The target is a protein from Actinomycetes that contains a putative restriction endonuclease domain. Its site combines an N-terminal helix, a strand open to backbone pairing and a nearby loop.

Target sequence: MDYQRLRSVADELMEQYGDLASKVEIRDGEITMMMSPSAPHELNAMRLRRQLDRQLTGDLVAHTGGDVEDPVLGILRRPDLLVVSEADLEQAEDSIDPRILHLVAEIVSPSNHTNDYQEKMQDYPAMGIPLYLLVDPRKGTVTVCSDPADGPDGPRYRATHDYAFGDAVQVGPWTVDSSEFKLYAPR

The starting design is a 69-residue minibinder: MAREFPSPDEALEKLHALVELIERGEAEPVDAYVNDDGEEVAVFEHDGLELKIVKDPERGDVRIIIRPA

Co-folded model of the target and the binder:
């Protein structure tokens, strides 16, 4: 009940403010609207997509701007990049079932809230997403999480690998050259 | 306790009213602080909704968080 009300409000907000808002997400009974993406964030997202486009085989595609929804968990996310089969994407409607995703990637924005990425570290394994790639241009780090499983404190990724910008990052069957990502300017 | 959203139509009407008051400088925040990430936070309440505006003062990024009050 509460999620369907939140989802209806979020849809109307994006209809009315979609020229100003880059995305809307739902978690834990709250709606979050992000008002503008930064140009450096968008550059890093574009560079990640380009690398994956060169490596994806079969009918897998790198999709940006897709909404991922788990109504049972009450979660709506718009990750920076998804990997999904084109056939499965054709069957999706307004939002994507997380169970069809091969990869979710997030690129930390310059002013992103620290708790938001801790929440995603809980949300994505709970959704059963097999691979999670976190690119942090503030710190110059990349984290790859895999093997989602139930644990004593709830779902979690069992495997986590940390990299620094400059490393060849292994993400499932793919390799991401992290030297192509641009660090944010220091403040 | 009061964690339920009003109906979608009611929530949107209340949010529009609150946004107009903020834009006119007529809304007073119920709380204002700087969070651990150095972002400026202003919290508004109106008709059973909480709206939190979070700004990065150096980069100008803004996000808005909405929940039942």
């Amino acid at each position: 009940m509460d999620y369907q009300r939140l989802r209806s409000v979020a849809d109307e907000l994006m209809e009315q403010y979609g020229d100003l808002a880059s995305k809307v997400e739902i978690r834990d009974g709250e709606i979050t609207m992000m008002m503008s993406p930064s140009a450096p964030h968008e550059l890093n997202a574009m560079r990640l997509r380009r690398q994956l486009d060169r490596q994806l085989t079969g009918d897998l595609v790198a999709h940006t701007g897709g909404d991922v929804e788990d109504p049972v968990l009450g979660i709506l996310r718009r990750p920076d990049l998804l990997v999904v089969s084109e056939a499965d994407l054709e069957q999706a409607e307004d939002s994507i079932d997380p169970r069809i995703l091969h990869l979710v990637a997030e690129i930390v924005s310059p002013s992103n809230h620290t708790n938001d990425y801790q929440e995603k570290m809980q949300d994505y394994p709970a959704m059963g997403i097999p691979l999670y790639l976190l690119v942090d241009p503030r710190k110059g780090t990349v984290t790859v999480c895999s093997d989602p499983a139930d644990g004593p404190d709830g779902p979690r990724y069992r495997a986590t690998h940390d990299y620094a910008f400059g490393d060849a990052v292994q993400v499932g069957p793919w390799t991401v050259d992290s030297s192509e990502f641009k660090l944010y300017a220091p403040r | 306790m009061a964690r339920e959203f009003p109906s979608p139509d009611e929530a949107l009407e209340k949010l529009h009213a609150l946004v107009e008051l903020i834009e006119r400088g007529e809304a007073e925040p119920v709380d204002a602080y700087v969070n651990d990430d150095g972002e400026e936070v202003a919290v508004f309440e109106h008709d059973g909704l909480e709206l939190k505006i979070v700004k990065d003062p150096e980069r100008g990024d803004v996000r808005i968080i909405i929940r039942p009050a």

The binder's fourth strand pairs Val62, Ile64 and Ile66 with target Met35, Met33 and Ile31, while its first helix lies against the target's helix. All structures and outcomes here come from a prediction model, with nothing measured in a lab. Each step edits the current lead, the best binder so far.

What happens with Arg3Lys and Ile64Tyr? They are expected to make little difference, and neither is kept. Tyr64 adds packing against target Met33 and Met35 and retains the backbone pairing, while Lys3 finds no lasting partner. Extra contact need not mean a better design.

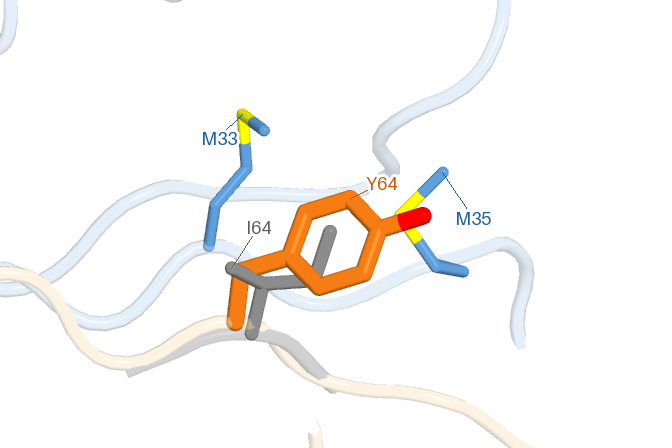
Ile64Tyr beside target Met33 and Met35, with the old side chain gray, the new one orange and target residues blue. Dashes in these pictures mark polar contacts in a single prediction; only those that persist from model to model count as bonds in the text.

How does the fourth strand take Arg63Pro and Ile65Arg? The pair is expected to hurt badly. Arg63 lay against target Thr32, Met34 and His113, and Ile65 against Glu30, but the variant cannot be placed reliably. Proline may distort the pairing strand.

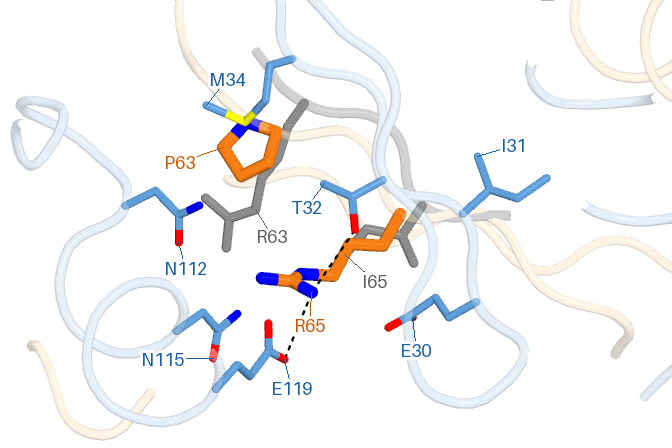
Arg63Pro and Ile65Arg with target Glu30, Thr32 and Met34.

What about Glu4Tyr and Pro68Ser, near the binder's ends? The predicted effect is negligible, so the lead stands. Position 4 only grazes target Arg5 either way, and Ser68 gives up a faint touch on target Gly29.

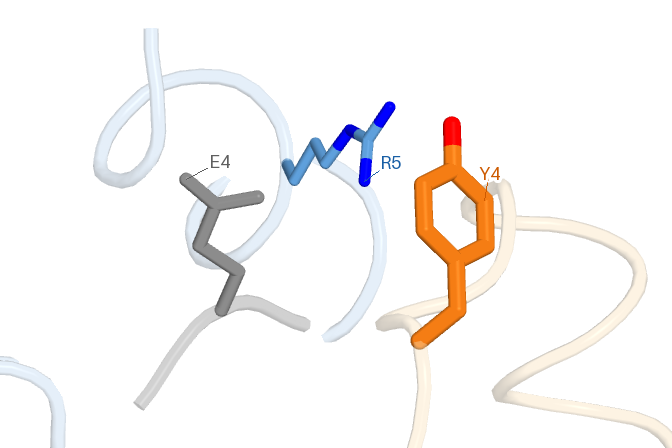
Glu4Tyr near target Arg5, with the old binder laid onto the new pose.

Do Ala2Pro and Arg63Met matter? They are expected to neither help nor hurt, and are dropped. Position 2 has no settled contact, while Met63 keeps target Thr32 and Met34 but loses His113. A long uncharged side chain apparently serves here too.

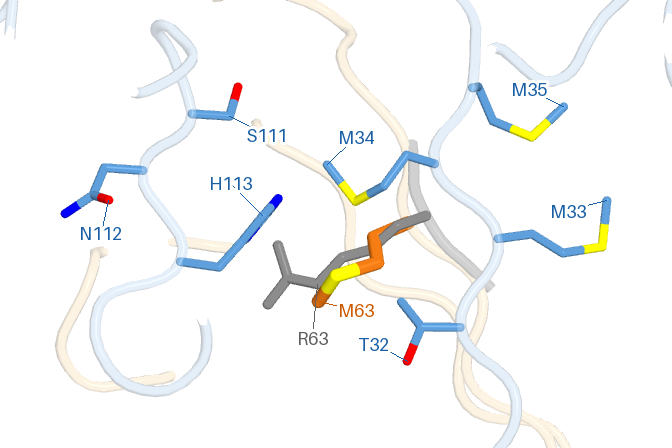
Arg63Met with target Thr32, Met34 and His113.

What follows from Ala11Phe and Glu58Lys? No real change is expected, and the lead stays. Helix position 11 meets target Val9 at either size. Lys58 trades a salt bridge with target Arg187 for a hydrogen bond to its backbone, suggesting that the charge pair is dispensable.

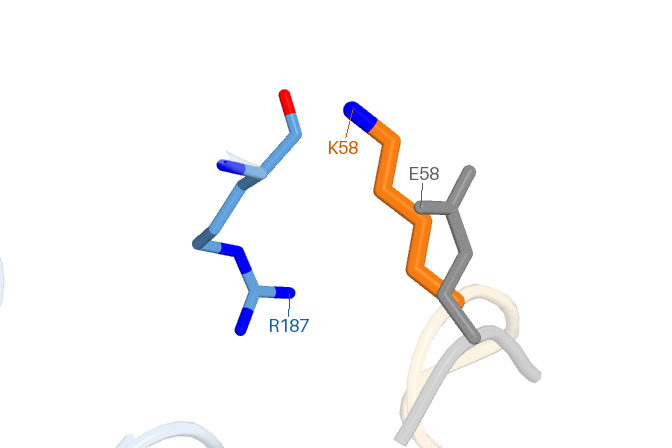
Glu58Lys beside target Arg187.

How do Glu4Asn and Leu12Phe fare? They come out level with the lead and are set aside. Phe12 extends leucine's packing on target Glu12 and Leu13 to Gln16, without evident benefit, and Asn4 merely brushes target Asp2.

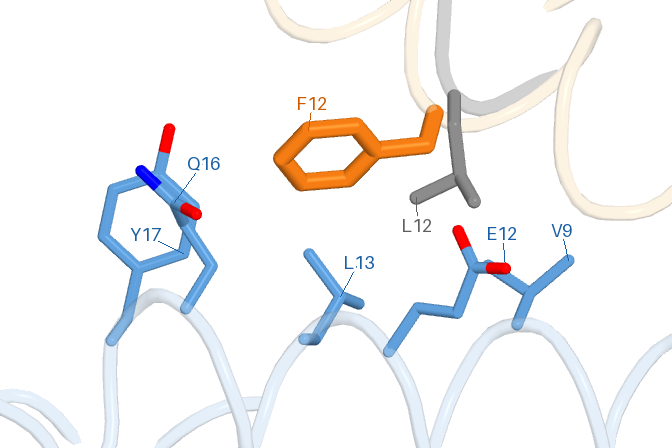
Leu12Phe with target Glu12, Leu13 and Gln16.

What if Asp37Ala and Glu39Arg remove two acids? This is expected to hurt. Arg39 gains a hydrogen bond to the backbone of target Ser111, but Ala37 loses aspartate's bonds to target His113 and Thr114. That loss plausibly outweighs the gain.

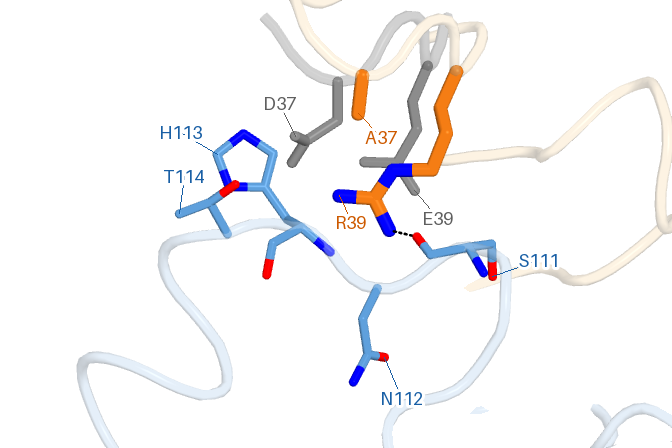
Glu39Arg and Asp37Ala with target Ser111 through Thr114.

Where do Glu39His and Arg59Tyr take the design? They are expected to help, and both enter the current lead. Glu39, on the second strand, hardly reached target Ser111, whereas His39 hydrogen-bonds to the backbone of target Asn112 and rests against His113. In a binder loop, Tyr59 lies on target Pro110 and Ser111, removing a positive charge near Arg187. Either edit could account for the gain.

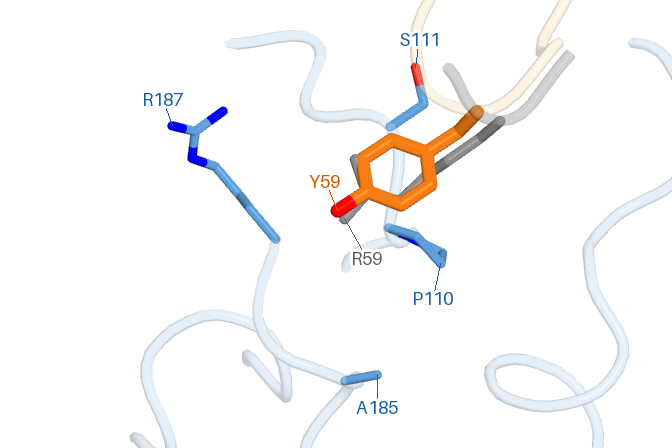
Arg59Tyr with target Pro110, Ser111, Ala185 and Arg187.

What do Asp37Glu and Ile66Gln do? Together they are expected to hurt. The longer Glu37 reaches more of target Asn112 through Asn115 but loses the bond to Thr114's side chain. Gln66 keeps its backbone pairing, yet puts a polar group near target Leu13 and Ile31, probably a poor match.

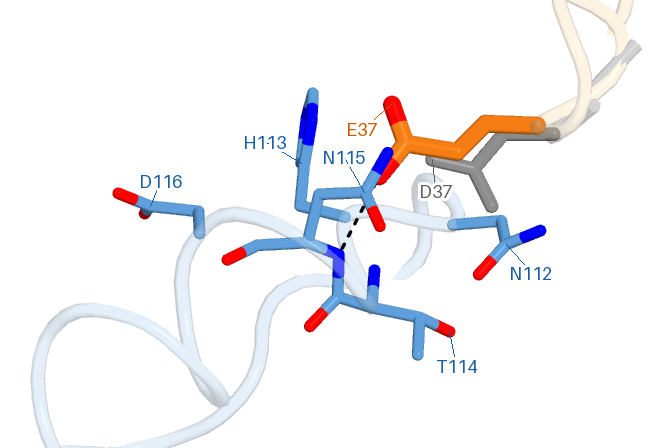
Asp37Glu with target Asn112 through Asp116.

And Asp56Thr with Ile66Lys? These are expected to hurt severely. Asp56 had hydrogen-bonded to target Ser111 and Ile66 had paired with Ile31, but now no dependable pose emerges. Burying lysine's charge among hydrophobic residues could be costly, as could losing the aspartate.

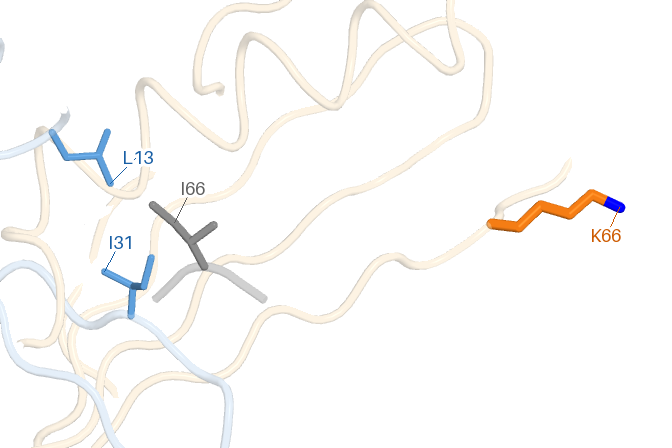
Ile66Lys near target Leu13 and Ile31, with the variant laid onto the earlier design's pose.

How do Ile65Trp and Arg67Lys compare with the lead? The expectation is that they hurt. Trp65 still covers target Glu30 and Thr32 and adds a hydrogen bond to the latter, but binder Arg63 loses its contact there. Lys67 lacks arginine's salt bridge to target Glu30, so conserving a charge does not guarantee its interaction.

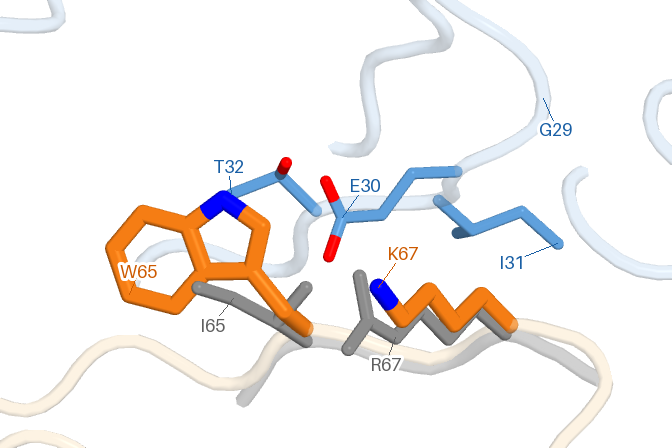
Ile65Trp and Arg67Lys with target Gly29 through Thr32.

What comes of Asp61Pro and Ile66Val? The predicted result is a tie, and neither is adopted. Val66 remains hydrophobic and paired with target Ile31. Pro61 gives up contacts with target Ser111 and His113, but may be tolerated because it precedes the paired stretch.

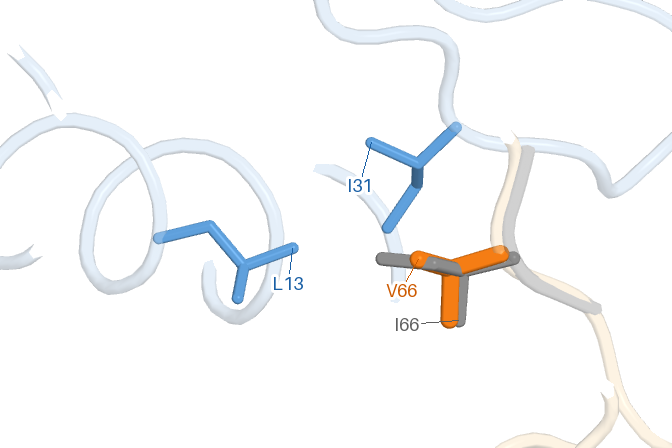
Ile66Val beside target Leu13 and Ile31.

What if Arg3Phe accompanies the reversal His39Glu? This step is expected to hurt greatly. Glu39 still touches target His113 but loses the bond to Asn112's backbone, and binder Asp56 loses its bond to target Ser111. Position 3 had only a glancing contact to give up, making the histidine the likelier loss.

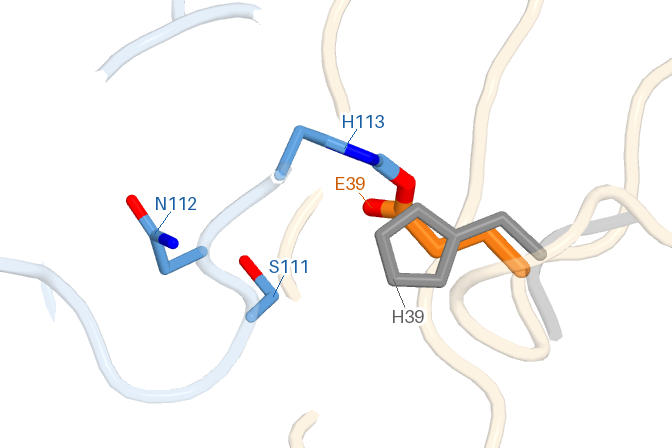
His39Glu with target Ser111, Asn112 and His113.

How does the design respond to Phe5Ile and Asp56Thr? They are expected to hurt by a wide margin. Phe5 nestled against target Leu6, Val9 and Ile31, with its backbone bonded to Arg5, whereas Ile5 reaches only target Met1. Thr56 touches target Pro110 and Ser111 without aspartate's hydrogen bond. Both losses may contribute.

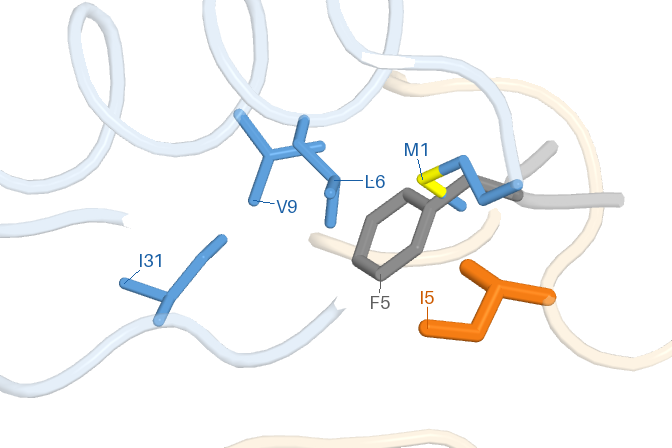
Phe5Ile with target Met1, Leu6, Val9 and Ile31.

What is the effect of the loop edits Pro6Met and Asp37Val? They are expected to hurt. Position 6 skims target Arg5 before and after. Val37 leans on target Asn112, but its side chain cannot hydrogen-bond to Thr114, which seems the more probable cause.

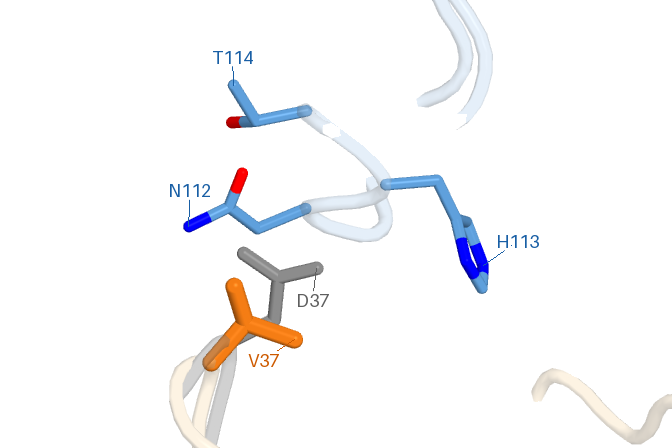
Asp37Val with target Asn112, His113 and Thr114.

What about Phe5Met and Ser7Glu, just before the binder's first helix? This pair is expected to help and is carried forward. Met5 keeps the backbone bond to target Arg5 and fits against Arg5, Leu6 and Val9, though not Ile31. Glu7 forms a salt bridge with target Arg5, which serine scarcely reached. The bridge is an appealing explanation, but neither edit is tested alone.

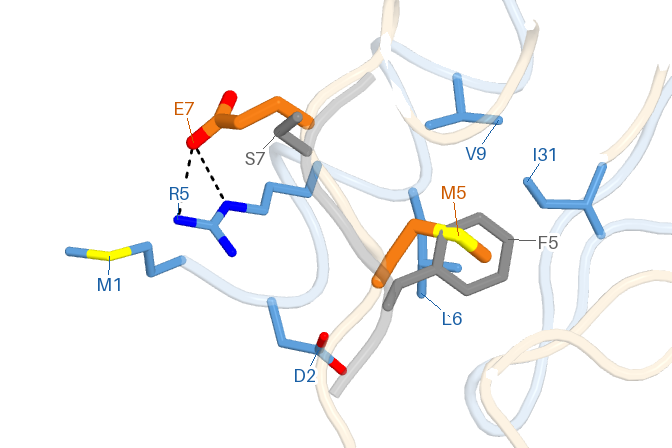
Phe5Met and Ser7Glu with target Arg5, Leu6, Val9 and Ile31.

Do Tyr59Arg and Asp61Pro shift the balance? They are expected to be neutral, leaving the lead in place. Arg59 exchanges tyrosine's packing for hydrogen bonds to target Ser111 and the backbone of Ser36, while Pro61 loses its bond to target His113. Binder His39 also moves from target Asn112 and His113 to Ser111, so new contacts may offset the old.

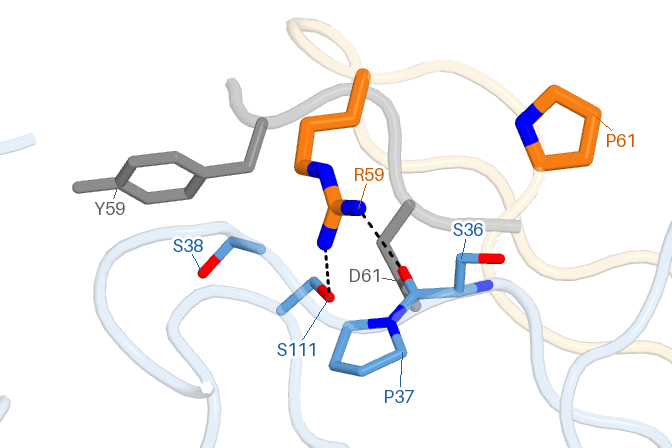
Tyr59Arg and Asp61Pro near target Ser36 and Ser111, with the old binder laid onto the new pose.

The best design carries Phe5Met, Ser7Glu, Glu39His and Arg59Tyr. It is predicted to be far better than the start, with a confidently modelled interface.

Its sequence: MAREMPEPDEALEKLHALVELIERGEAEPVDAYVNDDGHEVAVFEHDGLELKIVKDPEYGDVRIIIRPA

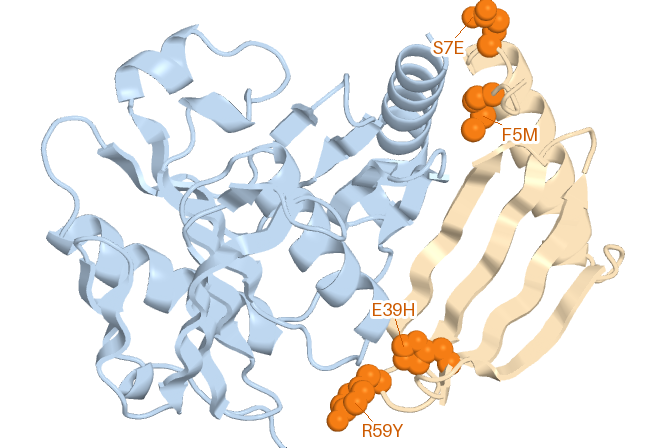
The final complex, with the target pale blue, the binder pale orange and side chains that differ from the start as orange spheres.

The predictions favor a binder whose residues 62, 64 and 66 pair with the target's strand, with hydrophobic isoleucine or valine at 66. Alongside, a long side chain at 63 covers target Thr32 and Met34, while binder Ile65 and Arg67 meet target Glu30. At the target's helix, they favor methionine or phenylalanine at binder position 5 against Leu6 and Val9, and glutamate at 7 facing Arg5. Along target Ser111 through Thr114, they favor hydrogen bonds from binder Asp37, His39 and Asp56, with more freedom at 59 and 61.

Because the edits come in pairs, blame for any one residue is an inference. Still, the predictions argue against proline within the paired stretch, polar or charged residues at 66, isoleucine at 5, glutamate at 39, Trp65 combined with Lys67, and replacing the aspartate at 37 or 56.